# Substitutions in a nanobody against mouse Tldc2

The target was TLD domain-containing protein 2 (Tldc2) from the mouse. Its site centered on three helical arginines, with neighboring loops that supplied acidic, aromatic and aliphatic side chains. Every structure and every effect on binding described here was predicted by computation, and none was measured.

Target sequence: MEDTLSGEEGEEEEEEEPAPAPAPQDPVEPQLTEASQVLGASEIKQLSLHLPPRVTGHPWSLVFCTSRDGFSLRRLYRQMEGHSGPVLLLLRDQDGQMFGAFSSSAIRLSKGFYGTGETFLFSFSPQLKVFKWTGHNSFFVKGDLDSLMMGSGSGQFGLWLDGDLYHGGSYPCATFNNEVLARREQFCIKELEAWVLS

Starting nanobody: EVQLLESGGGEVQPGGSLRLSCAASGFTFSDYEIHWYRQAPGKQREWVSTIWSGGSTQYAESVKGRFTISRDNAKNTLYLQMSSLRAEDTAVYYCAVDEYTGSTSVDYWGQGTLVTVKP

This is the structural model for those sequences.
């Protein structure tokens, strides 16, 4: 192979295209009203890239956290009153795993499942994984007085929280085709935060 | 009507102990989780401890190992045994419950009892 210096010095220019597509905008970094005890800045930035466009630019307002407000699901529902959503639930368990959910609307008591396909589950292990709606069912969120469930199928919940907001569980479910969000199917919560993004 | 009345506050030296009580009426006490909160001067109210109807307990990190929550369902009374008290424990202490009627909730708070840990 014999390349001459002059022969191969041709322009690297590709054919001229019409005006290029607009450069990708840098993601808007979310503005939090206070520091999270669950996620650091890097995790918050990564997670924000997966949020629906309608929440972009809105601050994240902390409406509940277990260390301030207490380990009680009933207290979470109480603090959610007056908010319409959308909501991020951020959890750190006693093993240090970080995971949670985005709910299209506020966390509330309900008679059955509610929400939309914008709802997703996520985990860091340590890489972020996002588990979006599969389209197989519409079992997004169900708020009972003594449990909160997100995602379902075949008697298993993607994320399940006990009324004490200390015990929880995660199983693969048809709604999100998720992995177990924590290290094990059953976990104990160290900190739970609920953020409203509107 | 739901009523909560705290008592047992007072002045104590650092390292001392106090026992707070919360007398409850107007609801089926044994069915509810009950909480202690506190509010120091110029600070936001903060959670201290919770006891559930089944007897499980949780504590804020700042009081874990020093405070013990308990309940007497026969007397409709909630307790907070405080030991190894520190200046930062100075606050008005409140008990609280969330009562649900169907899908409607109302939170109830006592008037509070003042705990002062002298420097």
């Amino acid at each position: 192979m014999e390349d001459t210096l002059s022969g191969e010095e041709g322009e690297e220019e590709e054919e001229e295209e019409p005006a290029p597509a607009p450069a990708p905008q840098d993601p808007v970094e979310p503005q939090l009203t206070e520091a999270s005890q669950v996620l650091g800045a890097s995790e918050i930035k990564q997670l924000s890239l997966h949020l629906p466009p309608r929440v972009t630019g809105h601050p994240w307002s902390l409406v509940f956290c277990t260390s301030r407000d207490g380990f009680s699901l009933r207290r979470l529902y109480r603090q959610m009153e007056g908010h319409s959503g959308p909501v991020l639930l951020l959890l750190r368990d006693q093993d240090g795993q970080m995971f949670g959910a985005f709910s299209s609307s506020a966390i509330r008591l309900s008679k059955g499942f509610y929400g939309t396909g914008e709802t997703f589950l996520f985990s860091f292990s340590p890489q972020l994984k996002v588990f979006k709606w599969t389209g197989h069912n519409s079992f997004f969120v169900k708020g009972d007085l003594d449990s909160l469930m997100m995602g379902s199928g075949s008697g298993q919940f993607g994320l399940w929280l006990d009324g004490d907001l200390y015990h929880g569980g995660s199983y693969p479910c048809a709604t999100f085709n998720n992995e177990v969000l924590a290290r094990r199917e059953q976990f104990c919560i160290k900190e739970l935060e609920a953020w409203v993004l509107s | 009507e739901v009523q909560l009345l705290e008592s047992g506050g007072g002045e104590v030296q650092p390292g001392g102990s106090l026992r707070l009580s919360c007398a409850a009426s107007g609801f089926t006490f044994s069915d509810y989780e009950i909480h202690w909160y506190r509010q120091a001067p110029g600070k936001q109210r903060e959670w201290v401890s919770t006891i559930w109807s089944g007897g499980s307990t949780q504590y804020a990190e700042s009081v874990k190992g020093r405070f013990t929550i308990s309940r007497d369902n026969a007397k409709n009374t909630l307790y907070l045994q405080m030991s190894s008290l520190r200046a930062e424990d100075t606050a008005v202490y409140y008990c609280a419950v969330d009562e649900y009627t169907g899908s409607t909730s109302v939170d109830y708070w006592g008037q509070g009892t003042l705990v002062t840990v002298k420097p």

In the starting model, binder E33 in CDR1 formed a salt bridge with target R74. In CDR3, D98 paired with target R75, and D107 with R75 and R78. Framework residues Y37 and W47 lay along the target's R68 to F71 stretch, while W52 and Q58 in CDR2 faced a loop patch made of target F71, D164 and Y166. Each trial was made on the best design so far, the incumbent, and compared with it.

## Trial 1: D98Y

D98Y, in CDR3, was predicted to weaken binding greatly. The aspartate had formed a salt bridge with target R75, whereas the tyrosine variant could not be placed reliably on the target. Lost charge, added bulk or both may have been responsible. The starting design remained the incumbent.

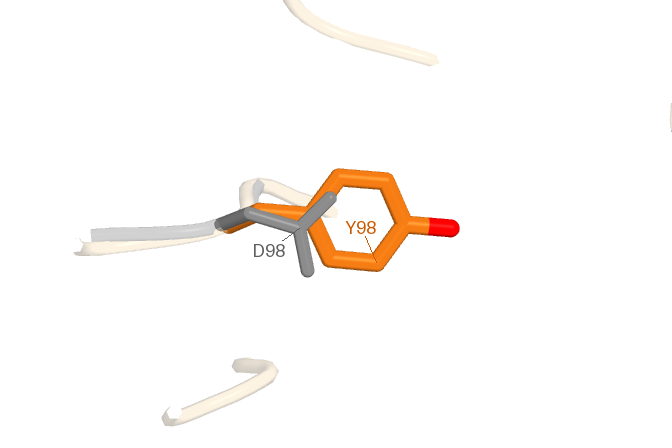
D98Y, with the old binder laid onto the new pose, the old side chain gray and the new one orange; target residues, blue in close-ups, are too distant to be drawn. In every panel, a dashed line is a polar contact in that particular model; the text goes by what most predictions agree on, which may be fewer bonds.

## Trial 2: Q58H

Q58H, in CDR2, ranked worse and was dropped. Glutamine had rested against target Y166. With histidine the binding geometry was uncertain, which left no dependable contacts to explain the result.

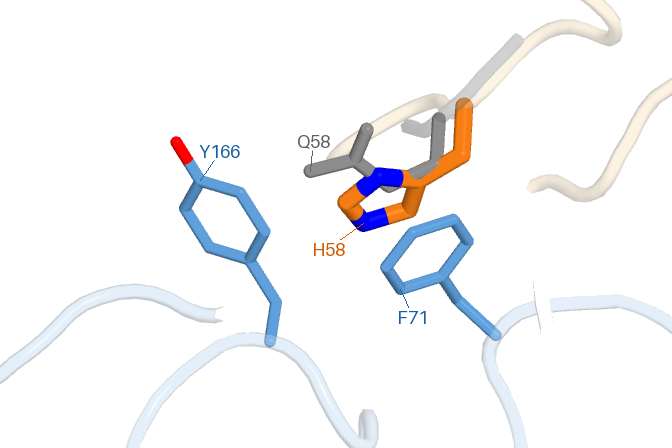
Q58H with target F71 and Y166.

## Trial 3: Q58F

Q58F scored about level with the incumbent. The phenyl ring kept the contact with target Y166 and also reached F71 and D164. Meanwhile, binder W52 lost its contact with target F71, and binder D107 its salt bridge to R75. Gains and losses may have canceled, and the substitution was not kept.

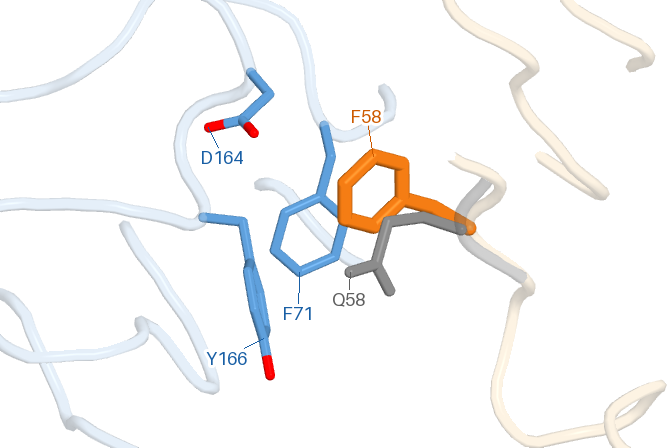
Q58F beside target F71, D164 and Y166.

## Trial 4: Q58N

Q58N was predicted to improve binding, and this variant became the incumbent. Asparagine, one methylene shorter than glutamine, only grazed target F71 and Y166, while binder H35 gained a contact with target R75. A shorter side chain may have let the rest of the interface settle, though its own contacts offered little explanation.

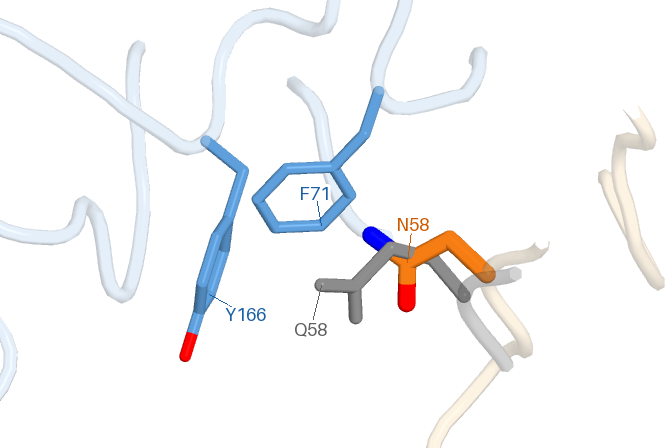
Q58N with target F71 and Y166.

## Trial 5: D107N

D107N, in CDR3, was computed to be strongly unfavorable and was discarded. The aspartate had bridged to target R75 and R78, and without it no trustworthy arrangement emerged. Because asparagine has nearly the same shape but no charge, the comparison suggested that the charge itself mattered.

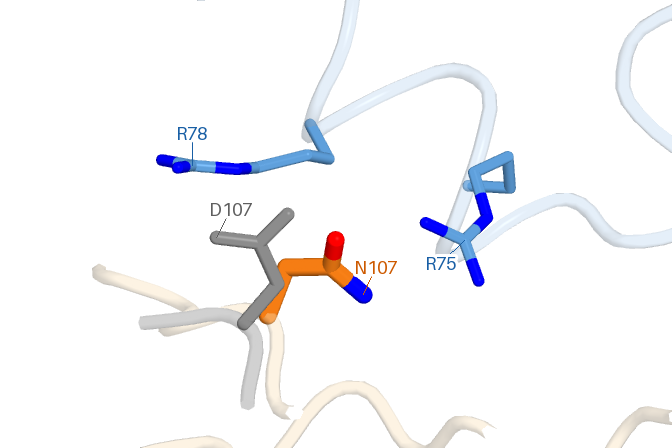
D107N with target R75 and R78.

## Trial 6: D98Q

D98Q scored below the incumbent, so aspartate stayed. Glutamine hydrogen-bonded to the backbone of target R74 and R75 and lay against R75 and R78. However, the salt bridge was gone, as was the hydrogen bond from binder Y37 to R75. Neutral contacts apparently could not replace the ion pair.

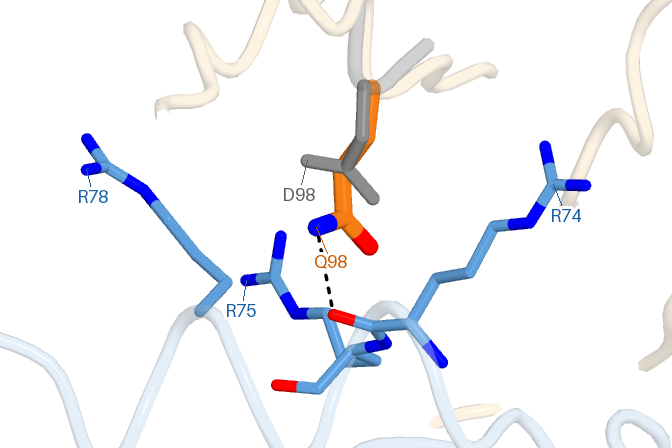
D98Q among target R74, R75 and R78.

## Trial 7: D107R

D107R ranked far worse and was set aside. It put a positive charge where aspartate had paired with target R75 and R78, and the nanobody's placement became uncertain. Repulsion was plausible, although the asparagine variant suggested that losing the acid was damaging enough.

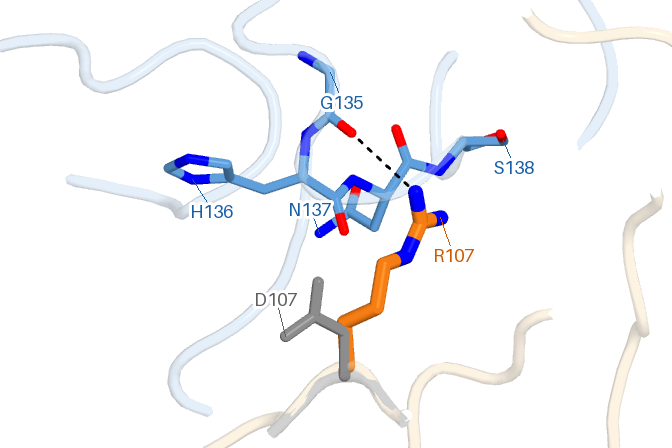
D107R, with the old binder laid onto the new pose and target G135, H136, N137 and S138 drawn.

## Trial 8: D98R

D98R was predicted to impair binding severely, and the incumbent stood. The aspartate had both touched and charge-paired with target R75, while arginine gave no reliable complex. Tyrosine, glutamine and arginine had now all fallen short here, which pointed to a preference for a small acidic residue.

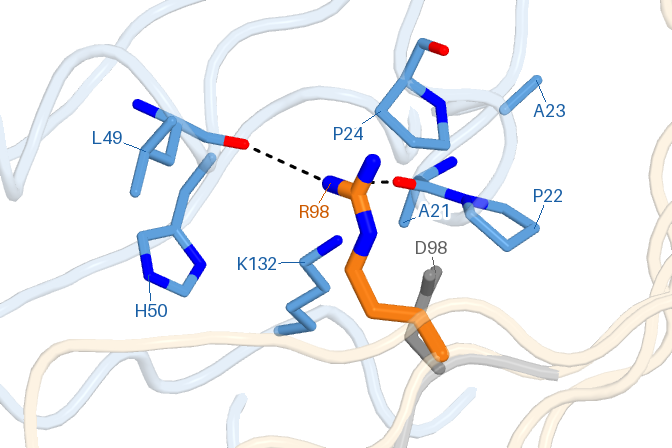
D98R, with the old binder laid onto the new pose and target residues including L49, H50 and K132 drawn.

## Trial 9: W52Y

W52Y, in CDR2, was predicted to strengthen binding greatly. In the incumbent, tryptophan had leaned on target S72, G163 and D164. Tyrosine kept the D164 contact and added a hydrogen bond to the backbone of F71. A smaller ring bearing a hydroxyl probably suited this partly polar loop surface. W52Y was carried forward with Q58N.

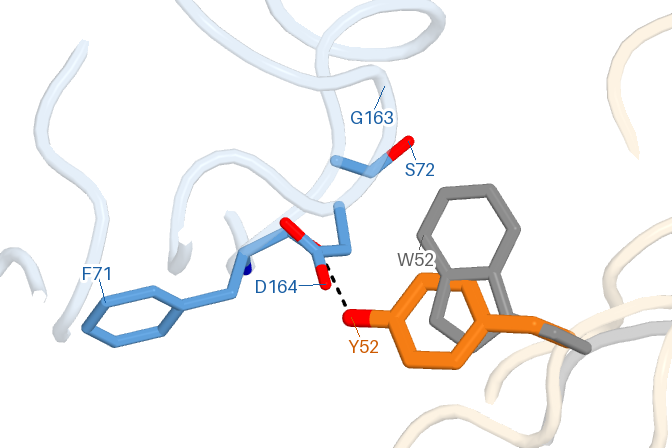
W52Y with target F71, S72, G163 and D164.

## Trial 10: N58W

N58W scored far below the incumbent, and asparagine was retained. Tryptophan pressed against target F71 and Y166, which asparagine had merely brushed, but binder H35 and D98 lost their packing against target R75. The large indole may have shifted the nanobody at the expense of the central contacts. Size was probably only part of the story, since histidine had fared worse than the larger phenylalanine.

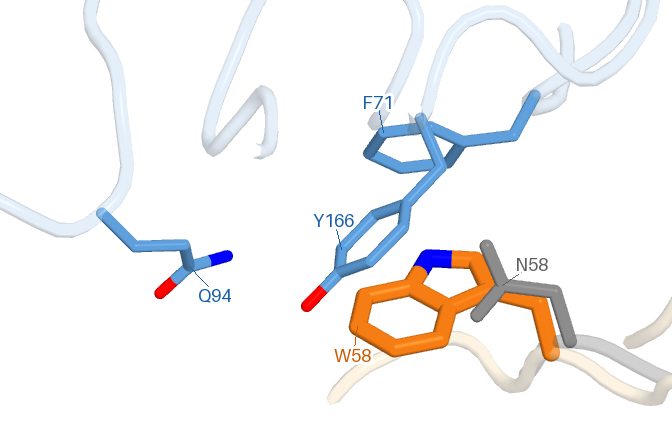
N58W near target F71, Q94 and Y166.

## Trial 11: S105H

S105H, in CDR3, left predicted binding essentially unchanged. Like serine, histidine hydrogen-bonded to target E81, and it added packing against R78 and E81. Elsewhere, binder Y37 lost its hydrogen bond to target R75, and binder R45 came close to that same positive charge. These changes may have offset the gains, and the incumbent stayed.

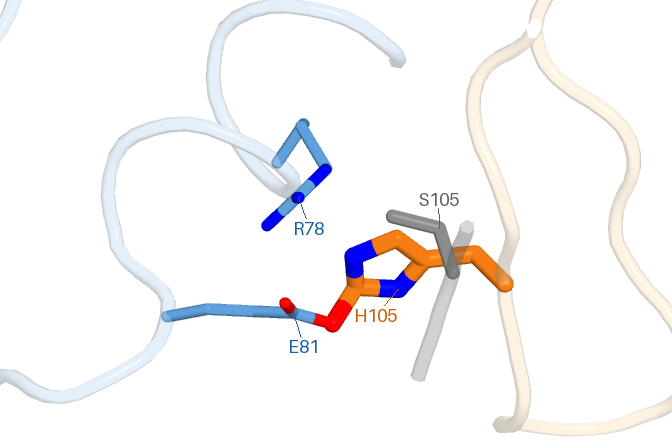
S105H with target R78 and E81.

## Trial 12: S105W

S105W was computed to be favorable and joined Q58N and W52Y in the incumbent. Serine's side-chain hydrogen bond to target E81 was lost, but the one from the binder backbone survived. The indole spread across target R74, Y77, R78, E81, L109 and L145. Binder T104 gained a hydrogen bond to E81, while binder Y100 gave up its contacts with R74. Covering the target's leucines, tyrosine and arginine stems probably outweighed the losses.

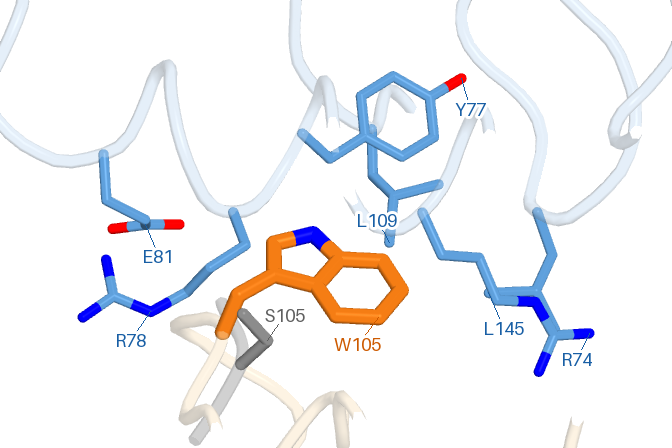
S105W with target R74, Y77, R78, E81, L109 and L145.

## Trial 13: Y52N

Y52N ranked worse and was not adopted. Tyrosine had reached the backbone of target F71 and lain against D164, whereas asparagine made no consistent contact. Although an amide can also form hydrogen bonds, this one was presumably too short to span the gap.

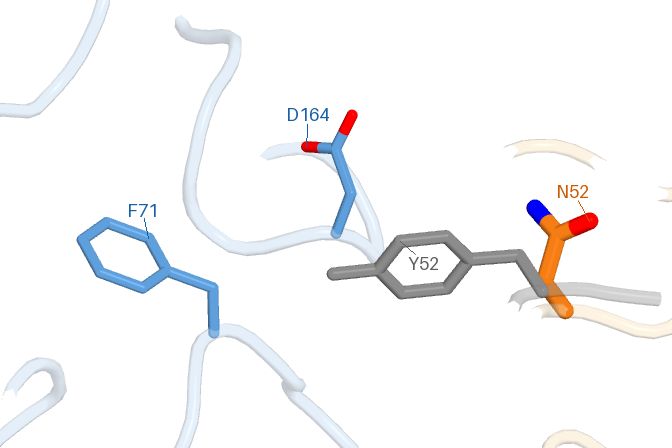
Y52N with target F71 and D164.

## Trial 14: W105N

W105N was predicted to weaken binding, so tryptophan remained. Asparagine hydrogen-bonded to the backbone of target R74, but the indole's broad packing disappeared. Binder Y100 also lost touch with target L109, and binder T104 lost its bond to E81. The result supported the idea that nonpolar coverage was what tryptophan had contributed.

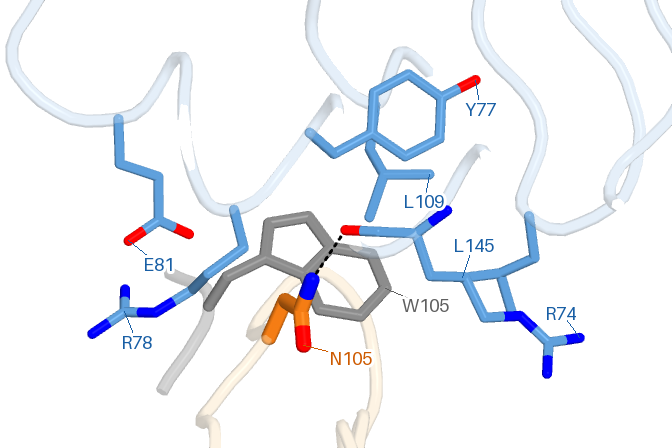
W105N with target R74, Y77, R78, E81, L109 and L145.

## The final design and what the target favored

The best design overall was W52Y/Q58N/S105W. It ranked far better than the start, and its interface was modeled with confidence.

Final nanobody: EVQLLESGGGEVQPGGSLRLSCAASGFTFSDYEIHWYRQAPGKQREWVSTIYSGGSTNYAESVKGRFTISRDNAKNTLYLQMSSLRAEDTAVYYCAVDEYTGSTWVDYWGQGTLVTVKP

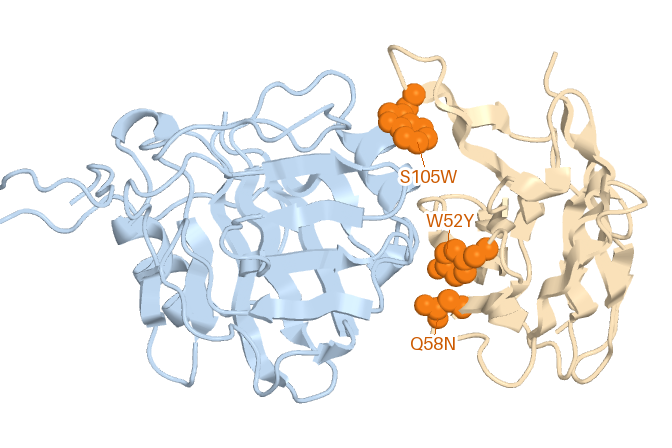
The whole final complex, with the target pale blue, the binder pale orange and the W52Y/Q58N/S105W side chains as orange spheres.

Above all, the predictions favored aspartates at binder positions 98 and 107, facing target R75 and R78. Around that charged core they favored tyrosine at 52, able to reach the backbone of target F71, and tryptophan at 105, large enough to cover the patch around target Y77, L109 and L145. At 58, a small amide in light contact did best. Binder E33, Y37 and W47 also contacted the target in both the starting and final models, but they were never varied, so their preferences remained untested.

The predictions argued against neutralizing or reversing either aspartate, shortening 52 or 105 to asparagine, and placing histidine or tryptophan at 58. A larger side chain that touched more of the target was predicted to help only in some cases, so its new contacts had to be weighed against what the rest of the interface gave up.